How can a small protein cover a surface where oily and aromatic side chains lie beside charged and polar ones? Burying the former is favorable, but any polar group stripped of its water needs a new partner. That was the problem facing a 64-residue minibinder against an outer membrane lipoprotein from Afifella. All structures and binding effects described here were computed, and none were measured.

The target sequence, possibly a single domain of the protein: MHTRYITAAVLLSAAFLAGCQTGIGGREISSPVEGRWMSSDRVFVSTFSNGAMTTEDAKTGAQLATGSYNMAGPQTVEISWYSIATKQQRAATCTLAGSSSMTCRQPGASFTLHRV

The starting binder: DDDDIIYVRTIAEKVDEKFTKQYNFRYEEVEKDGKKKRIFEMTAKEYSGFSSLFAFLGIKPVAQ

The binder's second helix lay against the target's strands, placing Phe56 among the target's Phe44, Met53, Thr55, Ala65, Trp81 and Phe111. Its first helix reached the target's Val43, Asp57, Thr60 and Ala85. Each round changed the parent sequence, meaning the best design up to that point, and was judged against it.

## Round 1: Positions 19, 22, 23 and 50

The binder received tyrosine in place of Phe19, leucine in place of Gln22, lysine in place of Tyr23 and tryptophan in place of Phe50. Predicted affinity decreased sharply, and no reliable complex emerged. In the parent, Gln22 and Tyr23 hydrogen-bonded to the target's Thr60 and Asp57, respectively. Leucine's side chain cannot make such a bond, but any of the changes could have been responsible.

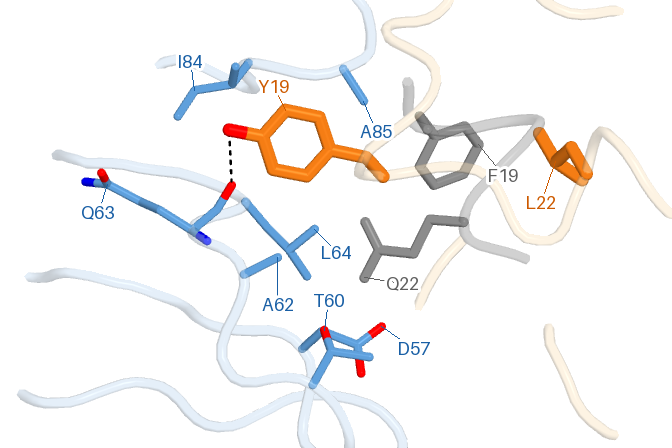
Tyrosine in place of Phe19 and leucine in place of Gln22 near the target's Asp57, Thr60 and Ala85, with old side chains gray, new ones orange and target residues blue. Only one of the repeated predictions is pictured each time, with dashes for its possible hydrogen bonds; some don't hold up in repeat predictions, and the text doesn't count them.

## Round 2: Positions 19, 53, 55 and 57

Tyrosine in place of Phe19, isoleucine in place of Leu53, leucine in place of Ala55 and valine in place of Leu57 were predicted to diminish binding greatly. The model could not place this binder with confidence. The original residues at 53, 55 and 57 all made backbone hydrogen bonds to the target. Isoleucine and valine branch close to the backbone and may have strained their helix.

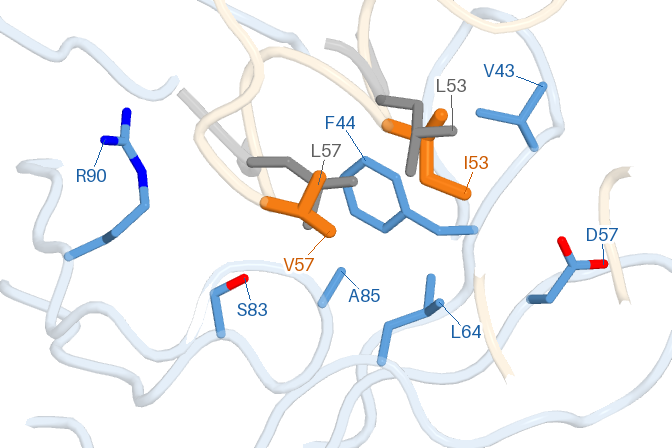
Isoleucine in place of Leu53 and valine in place of Leu57, near the target's Val43, Phe44 and Ala85.

## Round 3: Positions 11, 15, 55 and 56

With threonine in place of Ile11, tyrosine in place of Val15, glutamine in place of Ala55 and valine in place of Phe56, the design was far inferior by the score. Its position on the target was uncertain. Valine was plausibly too short to fill the pocket around the target's Trp81 as the ring had, though it was not tested alone.

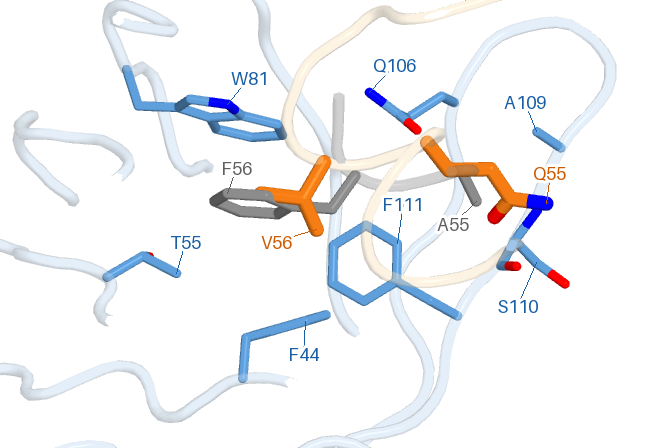
Valine in place of Phe56 and glutamine in place of Ala55, by the target's Phe44, Trp81 and Phe111.

## Round 4: Positions 12 and 19

Histidine in place of both Ala12 and Phe19 decreased predicted affinity steeply, leaving no trustworthy pose. The binder's Ala12 had rested against the target's Thr86 and Gln88, and Phe19 against Ala85. Histidine may have been too bulky for the first spot or too polar for the second.

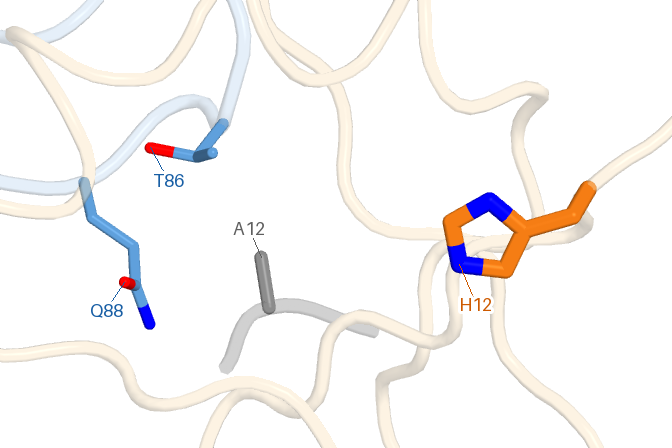
Histidine in place of Ala12, overlaid on the earlier design's pose beside the target's Thr86 and Gln88.

## Round 5: Positions 11, 23, 57 and 60

Next came histidine in place of Ile11, phenylalanine in place of Tyr23, serine in place of Leu57 and tyrosine in place of Lys60. Predicted affinity was about unchanged, and the parent stayed. Lacking a hydroxyl, Phe23 lost the hydrogen bond to the target's Asp57 but added packing against Leu64. The binder's Ser57 gave up contact with the target's Ala85, while Tyr60 gained a hydrogen bond to its Arg90. Gains and losses may have cancelled.

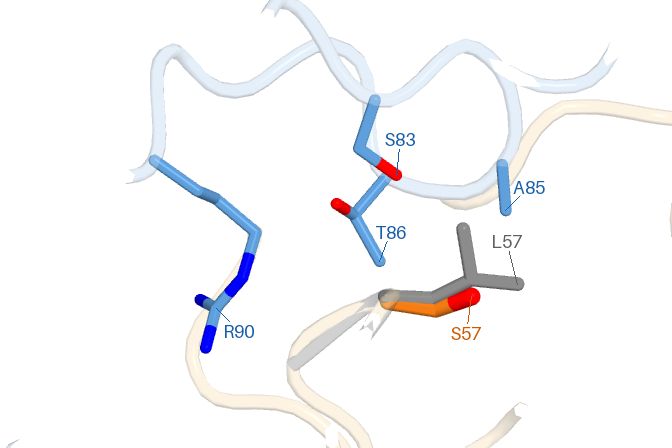
Serine in place of Leu57, near the target's Ser83, Ala85, Thr86 and Arg90.

## Round 6: Positions 22 and 57

Arginine in place of Gln22 and asparagine in place of Leu57 were predicted to boost binding. The binder's Arg22 traded a hydrogen bond with the target's Thr60 for packing against Asp57, a reasonable neighbor for a positive side chain. Leucine had touched the target's Ala85 and bonded through its backbone to Thr86, whereas asparagine hydrogen-bonded to Ser83. The binder's Ser51 also gained a backbone bond to the target's Asp41. A short amide probably suited this polar rim, but the changes shared the credit, and both entered the parent sequence.

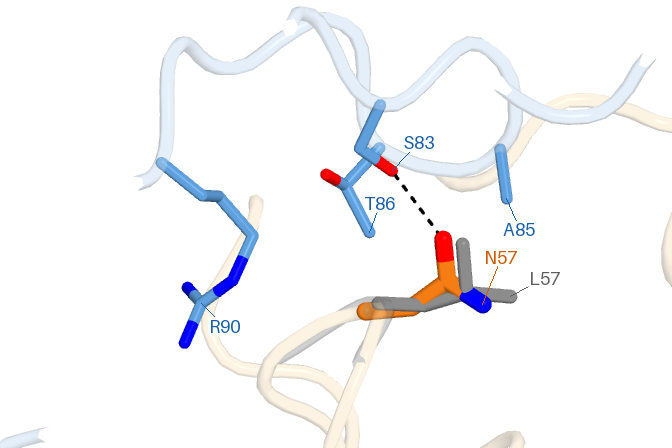
Asparagine in place of Leu57, beside the target's Ser83, Ala85, Thr86 and Arg90.

## Round 7: Positions 12, 16, 19 and 56

Valine in place of Ala12, leucine in place of both Asp16 and Phe19, and lysine in place of Phe56 made the design much inferior by the score. No dependable pose was found. Leucine could not keep the salt bridge from the binder's Asp16 to the target's Lys87, and lysine offered a charge to a largely nonpolar pocket. Either could have been costly.

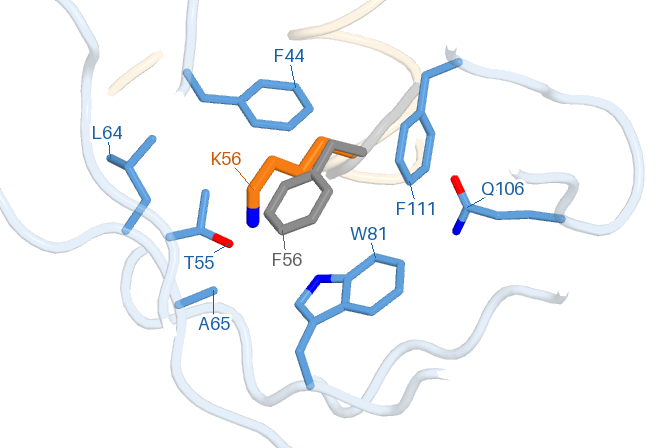
Lysine in place of Phe56, among the target's Phe44, Trp81 and Phe111.

## Round 8: Positions 19, 51, 55 and 60

This variant carried methionine in place of Phe19, histidine in place of Ser51, glutamate in place of Ala55 and serine in place of Lys60. Predicted affinity decreased greatly, and the docking was unreliable. The binder's Ser51 had bonded through its backbone to the target's Asp41, and Ala55 had leaned on Phe111. Larger side chains might have disrupted that close approach.

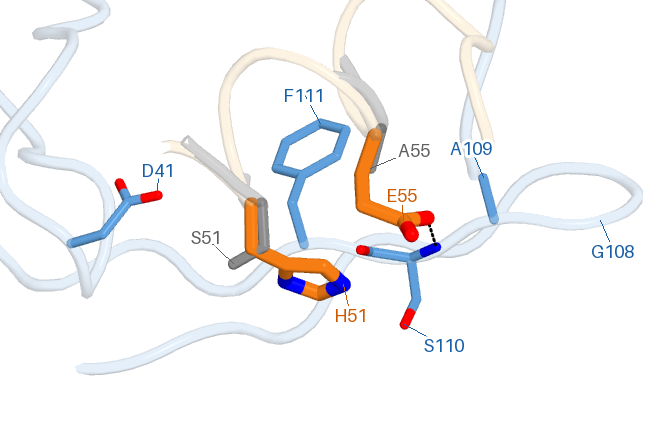
Glutamate in place of Ala55 and histidine in place of Ser51, near the target's Asp41 and Phe111.

## Round 9: Positions 15, 36, 37 and 50

With leucine in place of Val15, arginine in place of both Lys36 and Lys37, and tyrosine in place of Phe50, the design was superior by the score. Tyr50 packed against the target's Val43 just as phenylalanine had, Leu15 only grazed the target, and neither arginine made lasting contact. Elsewhere, the binder's Ile59 gained packing on the target's Thr86, while Asp16 lost its salt bridge. These contacts did not clearly explain the gain. All four changes were carried forward.

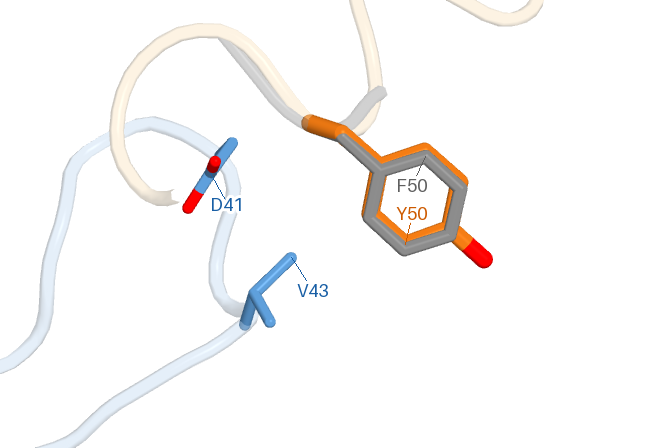
Tyrosine in place of Phe50, beside the target's Asp41 and Val43.

## Round 10: Positions 22, 49, 56 and 58

Glycine in place of Arg22, histidine in place of Gly49, and glutamine in place of both Phe56 and Gly58 were predicted to diminish binding severely. The complex could not be modelled with confidence. Glycine removed the side chain that had lain against the target's Asp57 and Leu64, and glutamine at 56 was probably a poor substitute for a buried ring.

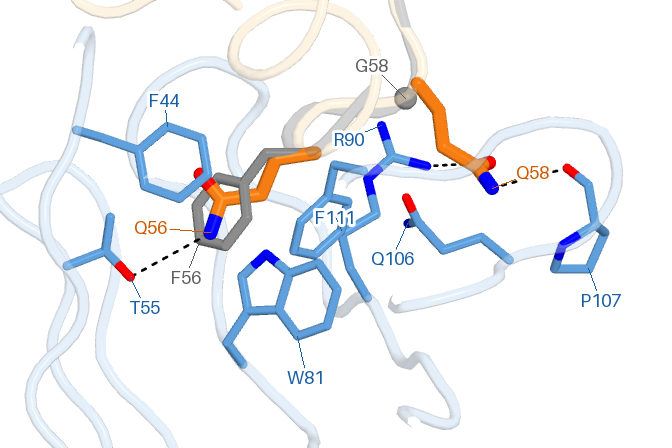
Glutamine in place of Phe56 and Gly58, near the target's Trp81, Arg90 and Phe111.

## Round 11: Positions 42 and 52

Isoleucine in place of Met42 and leucine in place of Ser52 brought a large decrease in predicted affinity, with no convincing pose. The binder's Met42 had no stable target contact, whereas Ser52 nestled against the target's Asp41 and Phe44. Crowding at 52 seemed likely, although a disturbed binder fold was also possible.

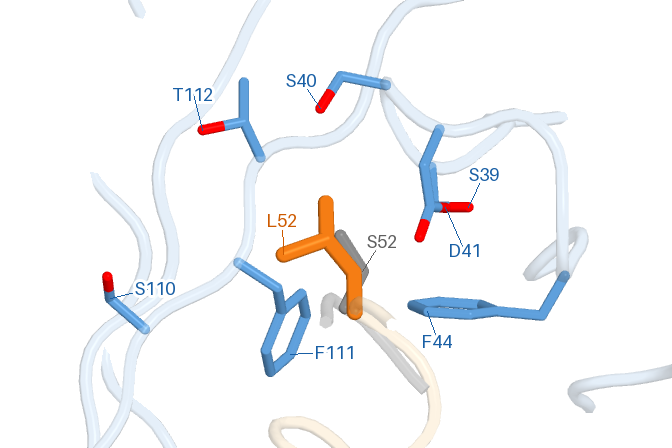
Leucine in place of Ser52, near the target's Asp41, Phe44 and Phe111.

## Round 12: Positions 15, 16, 50 and 57

Tryptophan in place of Leu15, tyrosine in place of Asp16, arginine in place of Tyr50 and glutamine in place of Asn57 left the design far inferior by the score. Gln57 kept a hydrogen bond to the target's Ser83, and Trp15 gained packing on its Leu64, Ile84 and Ala85. However, position 16 lost its backbone bond to the target's Ala85, and Arg50 merely brushed Val43. The binder's Phe19 and Tyr23 also lost packing. The new contacts apparently could not compensate.

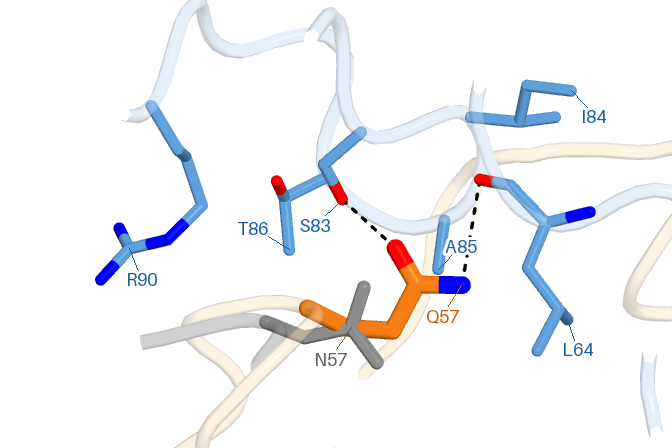
Glutamine in place of Asn57, near the target's Ser83, Ala85 and Thr86.

## Round 13: Positions 49 and 52

Predicted affinity decreased markedly with alanine in place of Gly49 and leucine in place of Ser52. Position 49 remained only lightly in contact. Leu52 reached the target's Phe111 but lost serine's packing on Phe44 and its backbone bond to Asp41. The neighboring Ser51 lost its bond to Asp41 too, suggesting that leucine had displaced the helix.

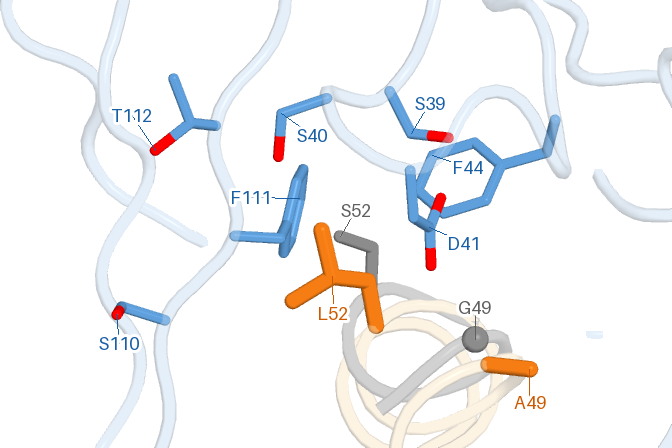
Leucine in place of Ser52 and alanine in place of Gly49, by the target's Asp41, Phe44 and Phe111.

## Round 14: Positions 14, 53, 55 and 56

The binder took tyrosine in place of Lys14, threonine in place of Leu53, glutamine in place of Ala55 and histidine in place of Phe56. Together they were predicted to diminish binding substantially. His56 hydrogen-bonded to the target's Trp81 but lost phenylalanine's contacts with Met53, Ala65 and Arg90. Thr53 and Gln55 made new hydrogen bonds, yet the backbone bonds from positions 14 and 55 to the target's Lys87 and Gln106 disappeared. Added polar contacts seemed a poor exchange for the original fit.

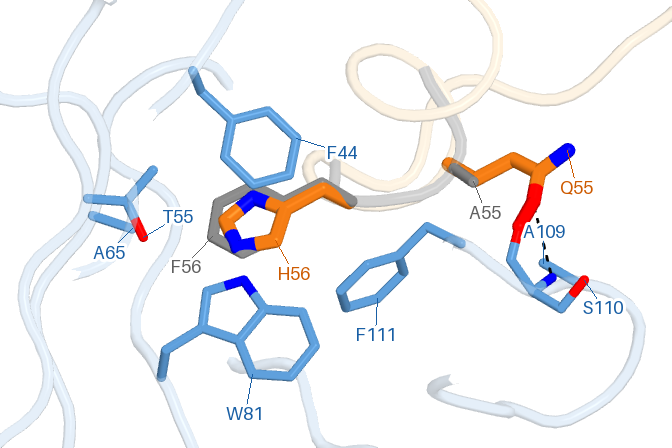
Histidine in place of Phe56 and glutamine in place of Ala55, near the target's Trp81, Ser110 and Phe111.

## Round 15: Positions 52 and 62

Leucine in place of Ser52, paired with isoleucine in place of Val62, was far inferior by the score. Neither residue at 62 engaged the target. Leu52 packed against the target's Ser40, Asp41 and Phe111, but the backbone bonds from binder positions 51 and 52 to Asp41 were again missing.

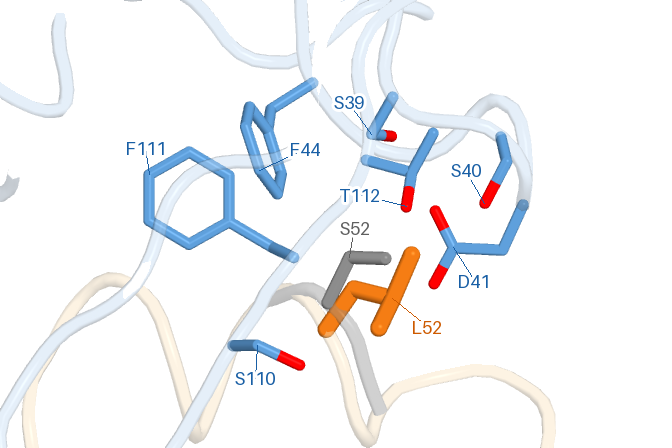
Leucine in place of Ser52, beside the target's Ser40, Asp41 and Phe111.

## Round 16: Positions 16, 22, 56 and 59

With asparagine in place of Asp16, histidine in place of Arg22, and leucine in place of both Phe56 and Ile59, predicted affinity decreased sharply. Asn16 preserved aspartate's contacts, and His22 hydrogen-bonded to the target's Asp57. Leu56 reached the target's Leu64 but lost Met53, Thr55, Ala65 and Arg90, while Leu59 loosened its contact with Thr86. This suggested that the pocket called for shape as well as hydrophobicity.

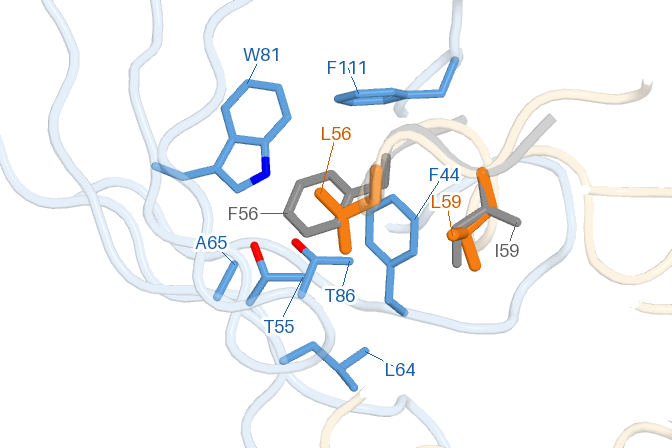
Leucine in place of Phe56 and Ile59, near the target's Phe44, Trp81 and Thr86.

## Round 17: Positions 24 and 62

Glycine in place of Asn24 and isoleucine in place of Val62 left the design about level by the score, so the parent was retained. Both positions lay in binder loops without persistent target contact, before or after. Since isoleucine at 62 was tolerated here, Leu52 was the likely cause of the decrease in round 15.

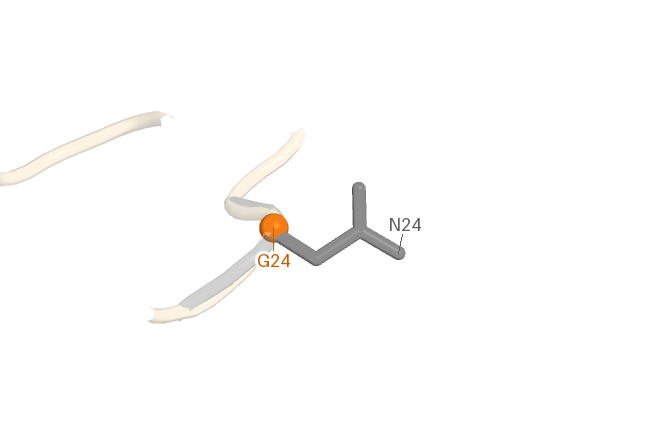
Glycine in place of Asn24, with no target residue near enough to be drawn.

## Round 18: Positions 24 and 52

Glycine in place of Asn24, combined with leucine in place of Ser52, was predicted to diminish binding greatly. Position 24 stayed clear of the target. Leu52 again exchanged the target's Phe44 for Phe111, and binder positions 51, 52 and 53 all lost their backbone bonds to Asp41. Because Gly24 had been tolerated in round 17, the evidence pointed to leucine.

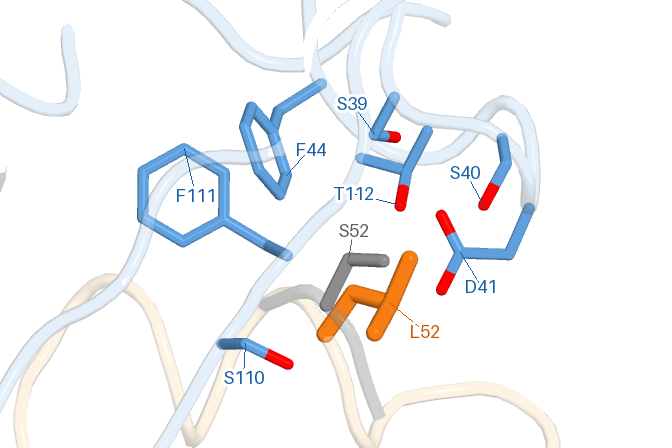
Leucine in place of Ser52, among the target's Asp41, Phe44 and Phe111.

## The resulting design and its site

The best design came from round 9. It carried Leu15, Arg22, Arg36, Arg37, Tyr50 and Asn57, had a confidently modelled interface, and was far superior to the start by the score.

Its sequence: DDDDIIYVRTIAEKLDEKFTKRYNFRYEEVEKDGKRRRIFEMTAKEYSGYSSLFAFNGIKPVAQ

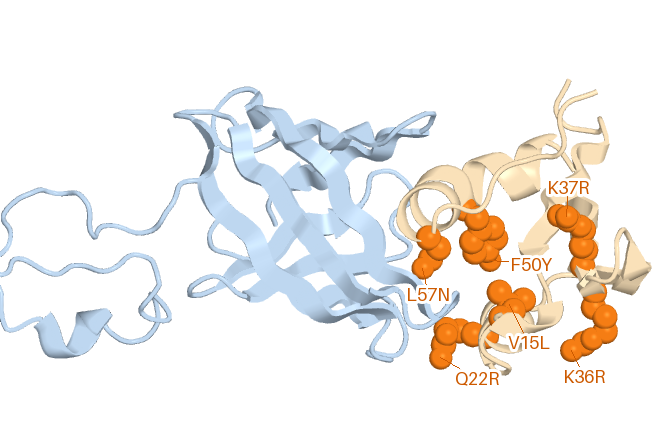
The final complex, with the target pale blue, the binder pale orange and side chains differing from the start as orange spheres.

The predictions favored phenylalanine at binder position 56, filling the pocket around the target's Phe44, Trp81 and Phe111. Every replacement fared badly, although always alongside other changes. They also favored a close approach of the binder's backbone at 51 to 53 to the target's Asp41, with a small serine at 52. Leucine there was the clearest thing to avoid, and position 55 likewise did best as a small alanine.

Around that center, the preferred binder had asparagine at 57 bonding to the target's Ser83, arginine at 22 beside its Asp57, and aromatic rings at 23 and 50 against its Val43. The binder's Asp16 and Phe19 held the target's Ala85 loop, and no variant that replaced Phe19 gave a reliable pose, though none changed it alone. Overall, the predictions favored a well-filled aromatic pocket, undisturbed backbone hydrogen bonds and polar partners at the rim, and disfavored extra contacts gained at the expense of that fit.